Biochemist: The target is a DUF1330 domain-containing protein from the Terrabacteria group, possibly just one domain of it.

Its sequence: MRPIQPGAGNRADLADLGDRAPVGFGKRPDSFHSDAVFLKAPLTAAKAMQVVRLRDGVDRAWPGTGVVYFERLSAERTRSKMSAIVGTPEYQRMTIRSWSTTTKLLALLDEG

The starting binder, a nanobody numbered sequentially along its chain: EVQLVESGGGLVQAGGSLRLSCVASGITISRYYMAWYRQPPGNERDWVATISRRTTFYADSVKGRFTVSRDNAKNTLYLQMNSLEPEDTATYYCWDIPNNIWGQGTLVTVSS

Where does it sit?

Structural biologist: Across the target's strand from D59 to G64, flanked by helix residues such as R20, A46 and Q50 and loop residues such as P22, R28 and L54. All structures and binding effects here are computed predictions, not experimental findings.

Biochemist: For the first trial, does Y33V push predicted affinity up or down?

Structural biologist: Down, sharply. In CDR1, Y33 rests against the target's P22 and W62 and hydrogen-bonds to the backbone of its R20. Valine gives no reliable pose, probably being too short to span that surface.

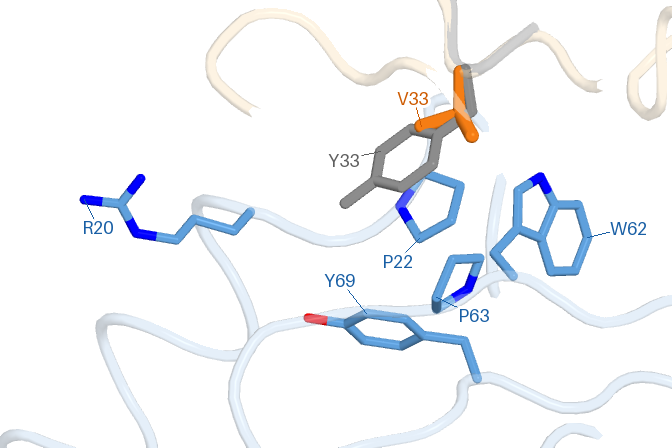
Y33V overlaid on the earlier pose near target R20, P22 and W62, with the old side chain gray, the new orange and target residues blue. Dashes in these pictures mark polar contacts in a single prediction; the discussion ignores those that don't recur across predictions.

Biochemist: What's Y58K likely to do to binding?

Structural biologist: Likely nothing. Either residue at this CDR2 position only grazes the target's A46. Binder R45 loses its salt bridge to target D56, at no evident cost. We keep the starting design.

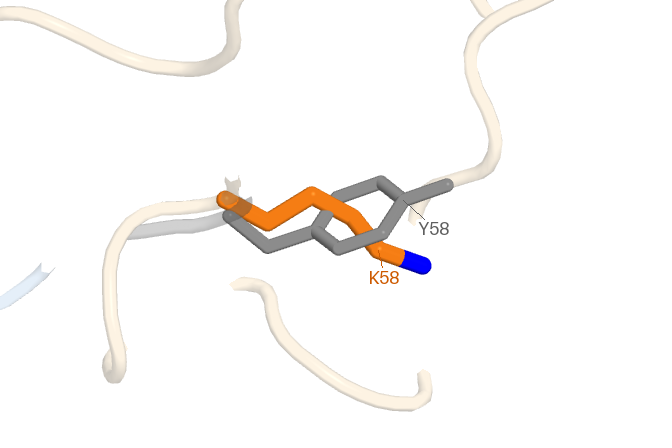
Y58K, with no target residue close enough to draw.

Biochemist: Is the F57I variant predicted to bind more strongly than the current lead?

Structural biologist: No, far more weakly. F57, in CDR2, lies against the target's A45, P63 and G64, and isoleucine yields no dependable pose. Such small residues probably suit a flat ring better than a branched chain.

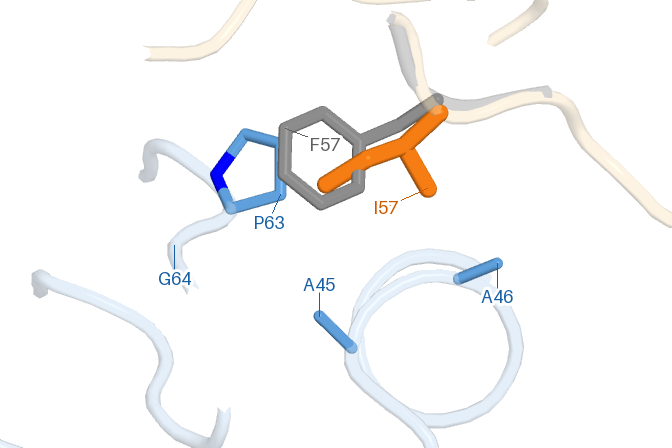
F57I overlaid on the earlier pose near target A45, P63 and G64.

Biochemist: How would T55E change engagement with the target?

Structural biologist: It strengthens predicted engagement. T55 in CDR2 has no stable contact, whereas glutamate forms a salt bridge with target R20 and a hydrogen bond to target T65. Its reach and charge plausibly explain the gain, although the binder's R45 bridge to D56 drops out. This becomes the current lead.

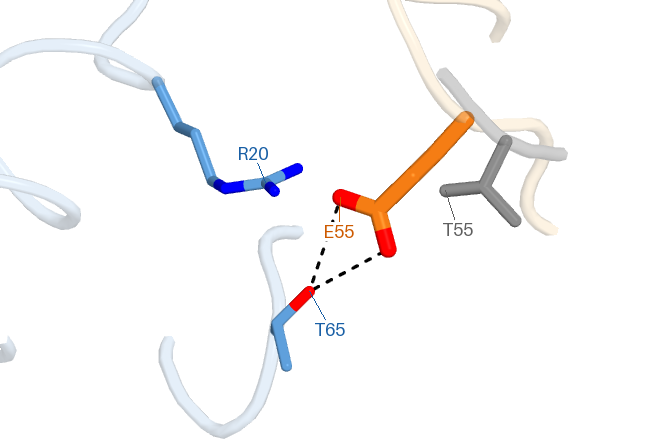
T55E with target R20 and T65.

Biochemist: My colleague expects P98E to bind more poorly than the current lead. Do the predictions agree?

Structural biologist: Yes, much more poorly. The backbone of P98, in CDR3, hydrogen-bonds to target R60. Glutamate might seem a natural partner for that arginine, yet no credible pose emerges. Perhaps the charge sits badly near the target's V23 and W62.

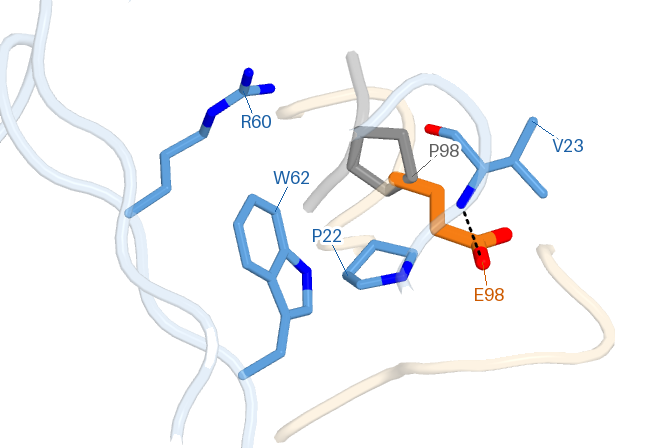
P98E with target P22, V23, R60 and W62.

Biochemist: Would you expect R31F to move affinity up or down?

Structural biologist: Neither direction, it seems. R31 in CDR1 just brushes target V23, and phenylalanine finds no lasting partner. Binder Y33 loses its hydrogen bond to target R20 without apparent penalty. The current lead stays.

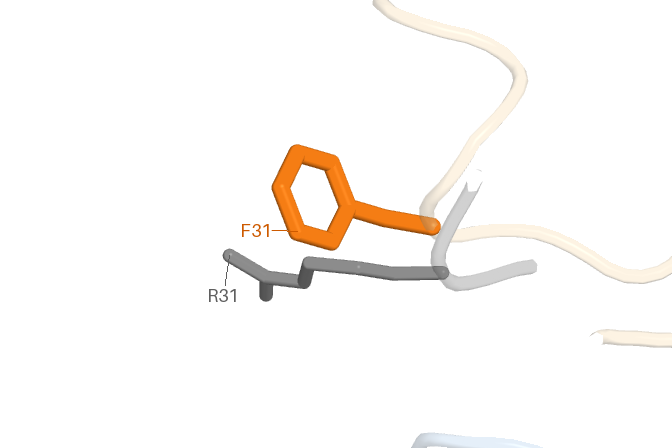
R31F, with no target residue within drawing range.

Biochemist: What's the likely effect of R53E in the binder?

Structural biologist: Likely much diminished binding. This CDR2 arginine has no consistent target contact, yet the charge reversal leaves no trustworthy pose. The contacts don't explain it.

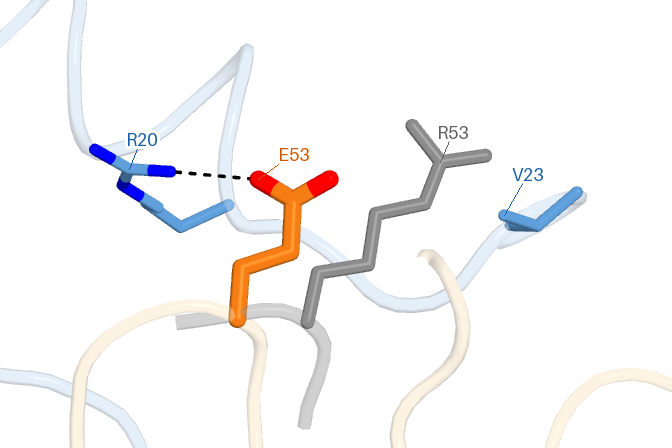
Binder R53E with target R20 and V23.

Biochemist: Does Y33K come out stronger than the current lead?

Structural biologist: No, it's predicted to be far weaker, with no settled pose. Lysine has length, but presumably cannot replace the ring against target P22 and W62 or the hydroxyl near target R20.

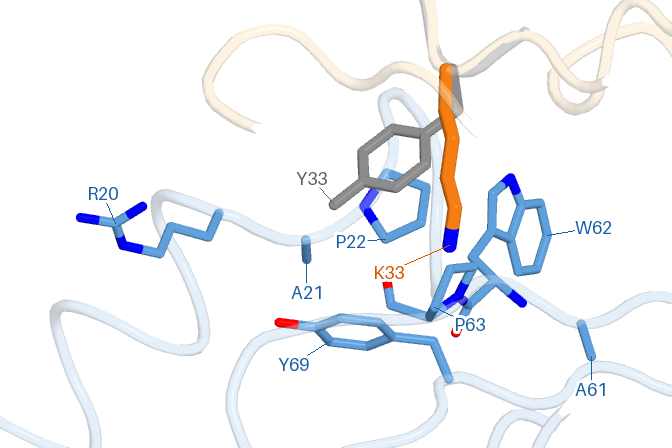
Y33K overlaid on the earlier pose near target R20, P22 and W62.

Biochemist: How would T50S alter engagement?

Structural biologist: It weakens it in the prediction. Both residues at this CDR2 position touch target P63, but serine lacks threonine's methyl group, which may make the fit looser.

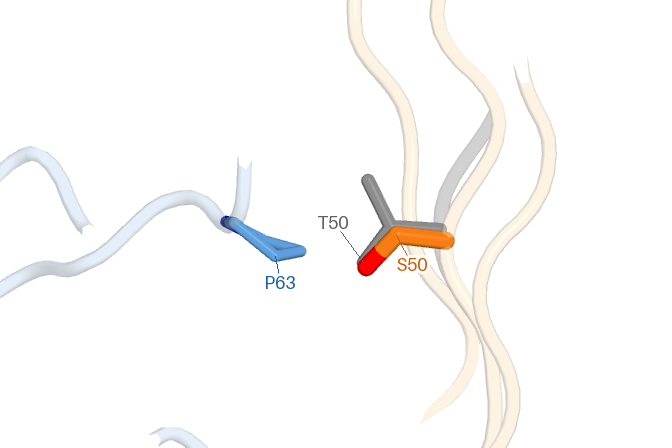
T50S with target P63.

Biochemist: Is my colleague right to expect poorer binding from W95Y+N100G?

Structural biologist: No, it's predicted to bind more strongly. In CDR3, W95 leans on target L54 and R60, while tyrosine instead hydrogen-bonds to the backbone of target D59. N100 skims target G57 and R60, and glycine only R60.

Elsewhere, binder R45 regains its bridge to target D56, and the P98 backbone gains a hydrogen bond to target R28. The binder's Y33 loses its bond to R20, and its I97 a backbone bond to R60. Neither mutation can be credited alone, and both go into the current lead.

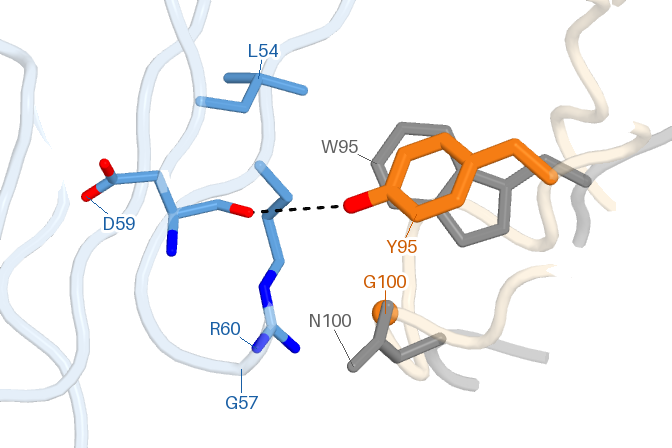
W95Y+N100G with target L54, G57, D59 and R60.

Biochemist: Does I97G send modelled affinity up or down?

Structural biologist: Down. I97 in CDR3 presses against target W62, while glycine scarcely reaches it or target R60. Hydrogen bonds return from binder Y33 to target R20 and from binder D60 to target Q50, but apparently don't make up for the lost hydrophobic contact.

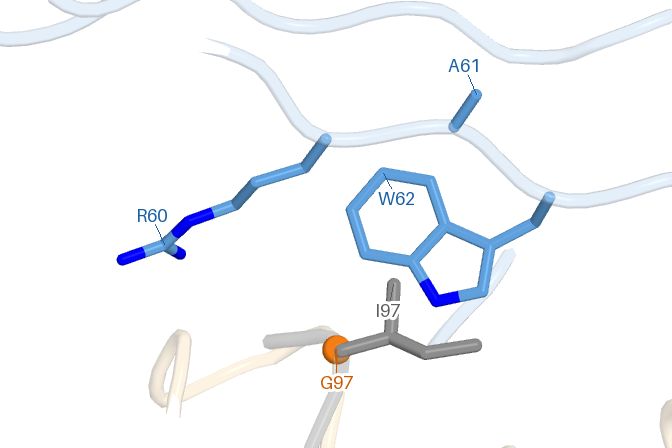
I97G with target R60, A61 and W62.

Biochemist: What's P98A likely to do?

Structural biologist: Likely diminish binding. Alanine keeps the backbone hydrogen bonds to target R28 and R60, and binder W47 and D60 even gain contacts with target Q50. The contacts don't account for the decline, though proline's extra bulk or stiffness may matter.

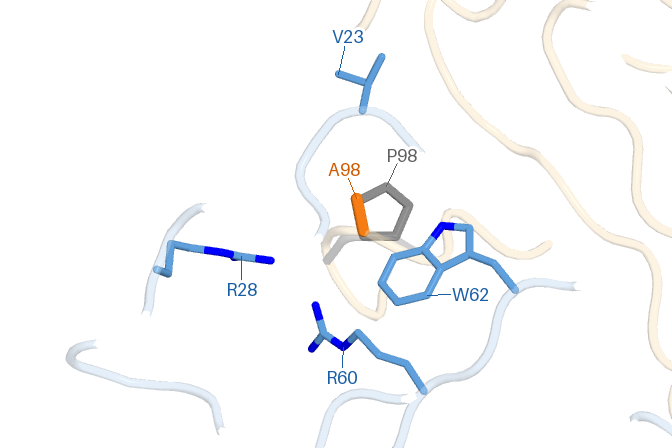
P98A with target V23, R28, R60 and W62.

Biochemist: Is P98D a stronger binder than the current lead?

Structural biologist: No, far weaker by prediction. Proline's backbone bonds to target R28 and R60 give way to no convincing pose. Together with glutamate, this suggests the position rejects acids despite the neighbouring arginines.

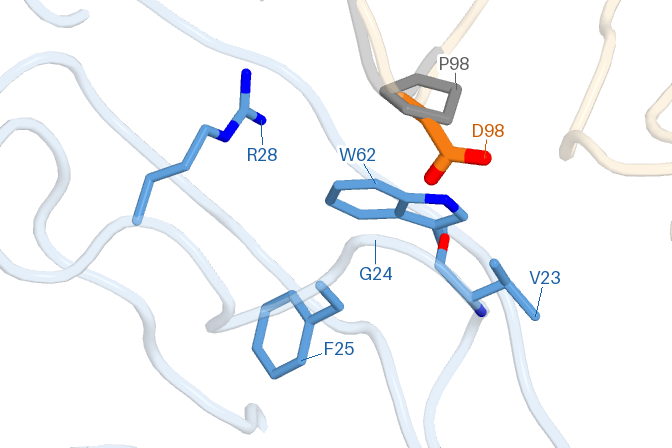
P98D overlaid on the earlier pose near target V23, G24, R28 and W62.

Biochemist: How would N99W+G100Q affect engagement?

Structural biologist: It greatly weakens modelled engagement. Both original CDR3 residues lightly touch target R60. Tryptophan makes no persistent contact, while glutamine settles against R60. Binder Y33 and D60 regain hydrogen bonds, but P98 loses its bond to target R28. The added bulk may reshape the loop, though I can't separate the two mutations.

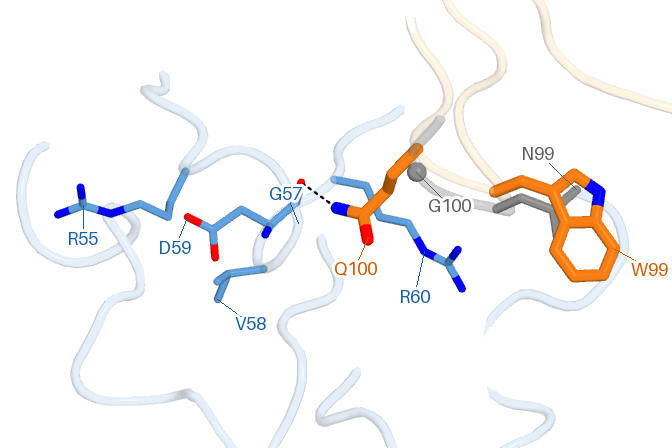
N99W+G100Q with target G57, D59 and R60.

Biochemist: My colleague thinks Y33W+T50V binds more poorly. Is that the prediction?

Structural biologist: Yes, by a wide margin. Tryptophan still meets target P22 and W62, and valine still meets target P63, so the contacts offer no explanation. The larger ring or the loss of either hydroxyl could be responsible.

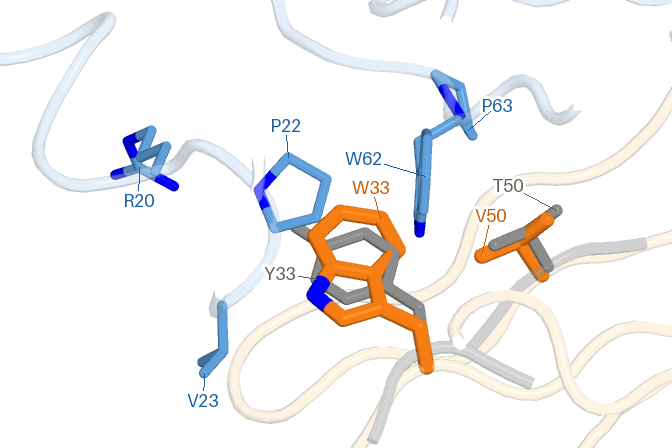
Y33W+T50V with target P22, W62 and P63.

Biochemist: And I97A, does affinity go up or down?

Structural biologist: Down, in the prediction. Alanine still contacts target W62, and binder Y33 recovers its bond to target R20. As with glycine, the likely cost is less nonpolar surface against the tryptophan.

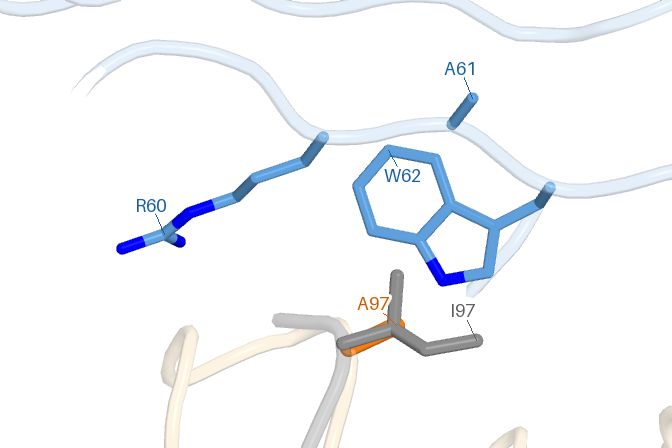
I97A with target R60, A61 and W62.

Biochemist: What are R31K+Y33K likely to do together?

Structural biologist: Likely diminish binding severely. R31's glancing contact with target V23 and Y33's packing against target P22 and W62 give way to no reliable pose. Y33K alone does the same to an earlier lead, so it is the likelier cause.

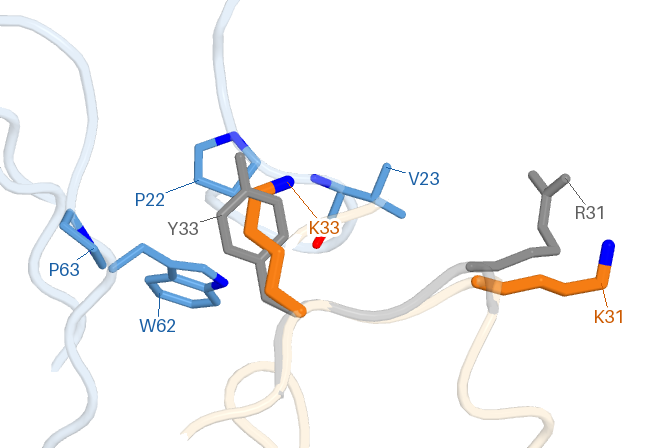
R31K+Y33K overlaid on the earlier pose near target P22, V23 and W62.

Biochemist: Does Y33F bind more strongly than the current lead?

Structural biologist: No, it's predicted to be much weaker, although the ring stays against target P22 and W62. Binder Y32, W47 and R53 gain contacts with target V23, Q50 and D19, respectively. Binder E44 loses a salt bridge to target R53, and P98 its bond to target R28. The hydroxyl seems to matter, perhaps for seating the binder, since it has no steady bond to R20 in the current lead.

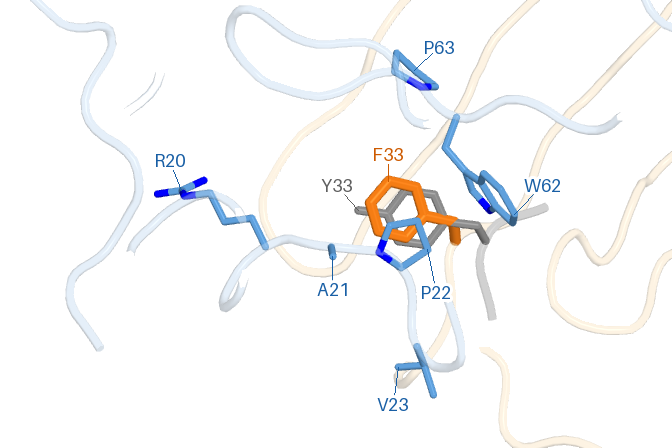
Y33F with target R20, P22 and W62.

Biochemist: How would P98Y change engagement?

Structural biologist: It strengthens computed engagement. Tyrosine preserves the backbone bonds to target R28 and R60 and adds packing against target G24 and R28. Binder D60 also regains its backbone bond to target Q50. A broad, uncharged ring probably covers this loop as the other residues tried cannot. This becomes the current lead.

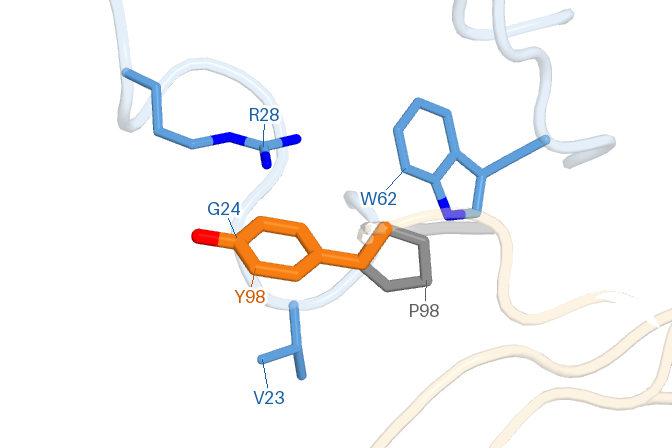
P98Y with target V23, G24, R28 and W62.

Biochemist: Which design is best overall?

Structural biologist: That one, carrying T55E+W95Y+P98Y+N100G. It is predicted to bind far better than the start, with a confidently modelled interface.

Its sequence: EVQLVESGGGLVQAGGSLRLSCVASGITISRYYMAWYRQPPGNERDWVATISRRETFYADSVKGRFTVSRDNAKNTLYLQMNSLEPEDTATYYCYDIYNGIWGQGTLVTVSS

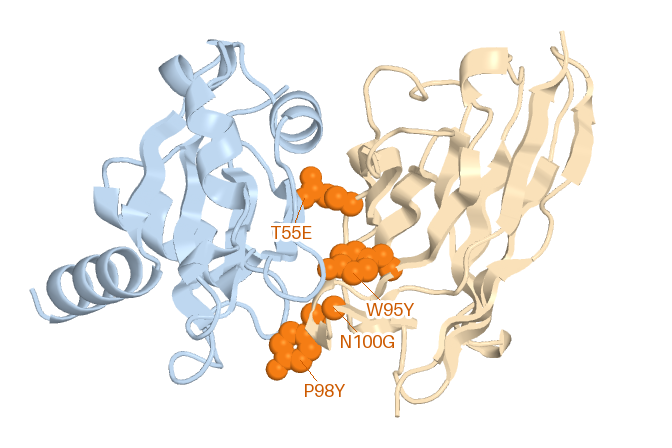
The final complex, with the target pale blue, the binder pale orange and side chains that differ from the start as orange spheres.

Biochemist: So what does this target want from a binder?

Structural biologist: The predictions favor close, largely nonpolar coverage of its P22, W62, P63 and G64. On the binder, that means tyrosine at 33, a flat ring at 57, threonine at 50 and a sizeable hydrophobic residue at 97. Tyrosine at 98 extends the coverage to target G24 and R28. Glutamate at 55 and the Y95 and G100 pair are also favored, though none keeps a steady contact in the final model.

The binder's framework contributes too, though no trial tests it. Y37 and W47 cover target L54, A46 and M49, while E44, R45 and D46 form salt bridges with target K81, D56 and R53, respectively.

Binder positions 31 and 58 tolerate the single changes tried. The predictions argue against replacing Y33, shrinking 50 or 97, putting isoleucine at 57, enlarging 99 and 100 together, or placing an acid at 53 or 98, even with the target's arginines close by.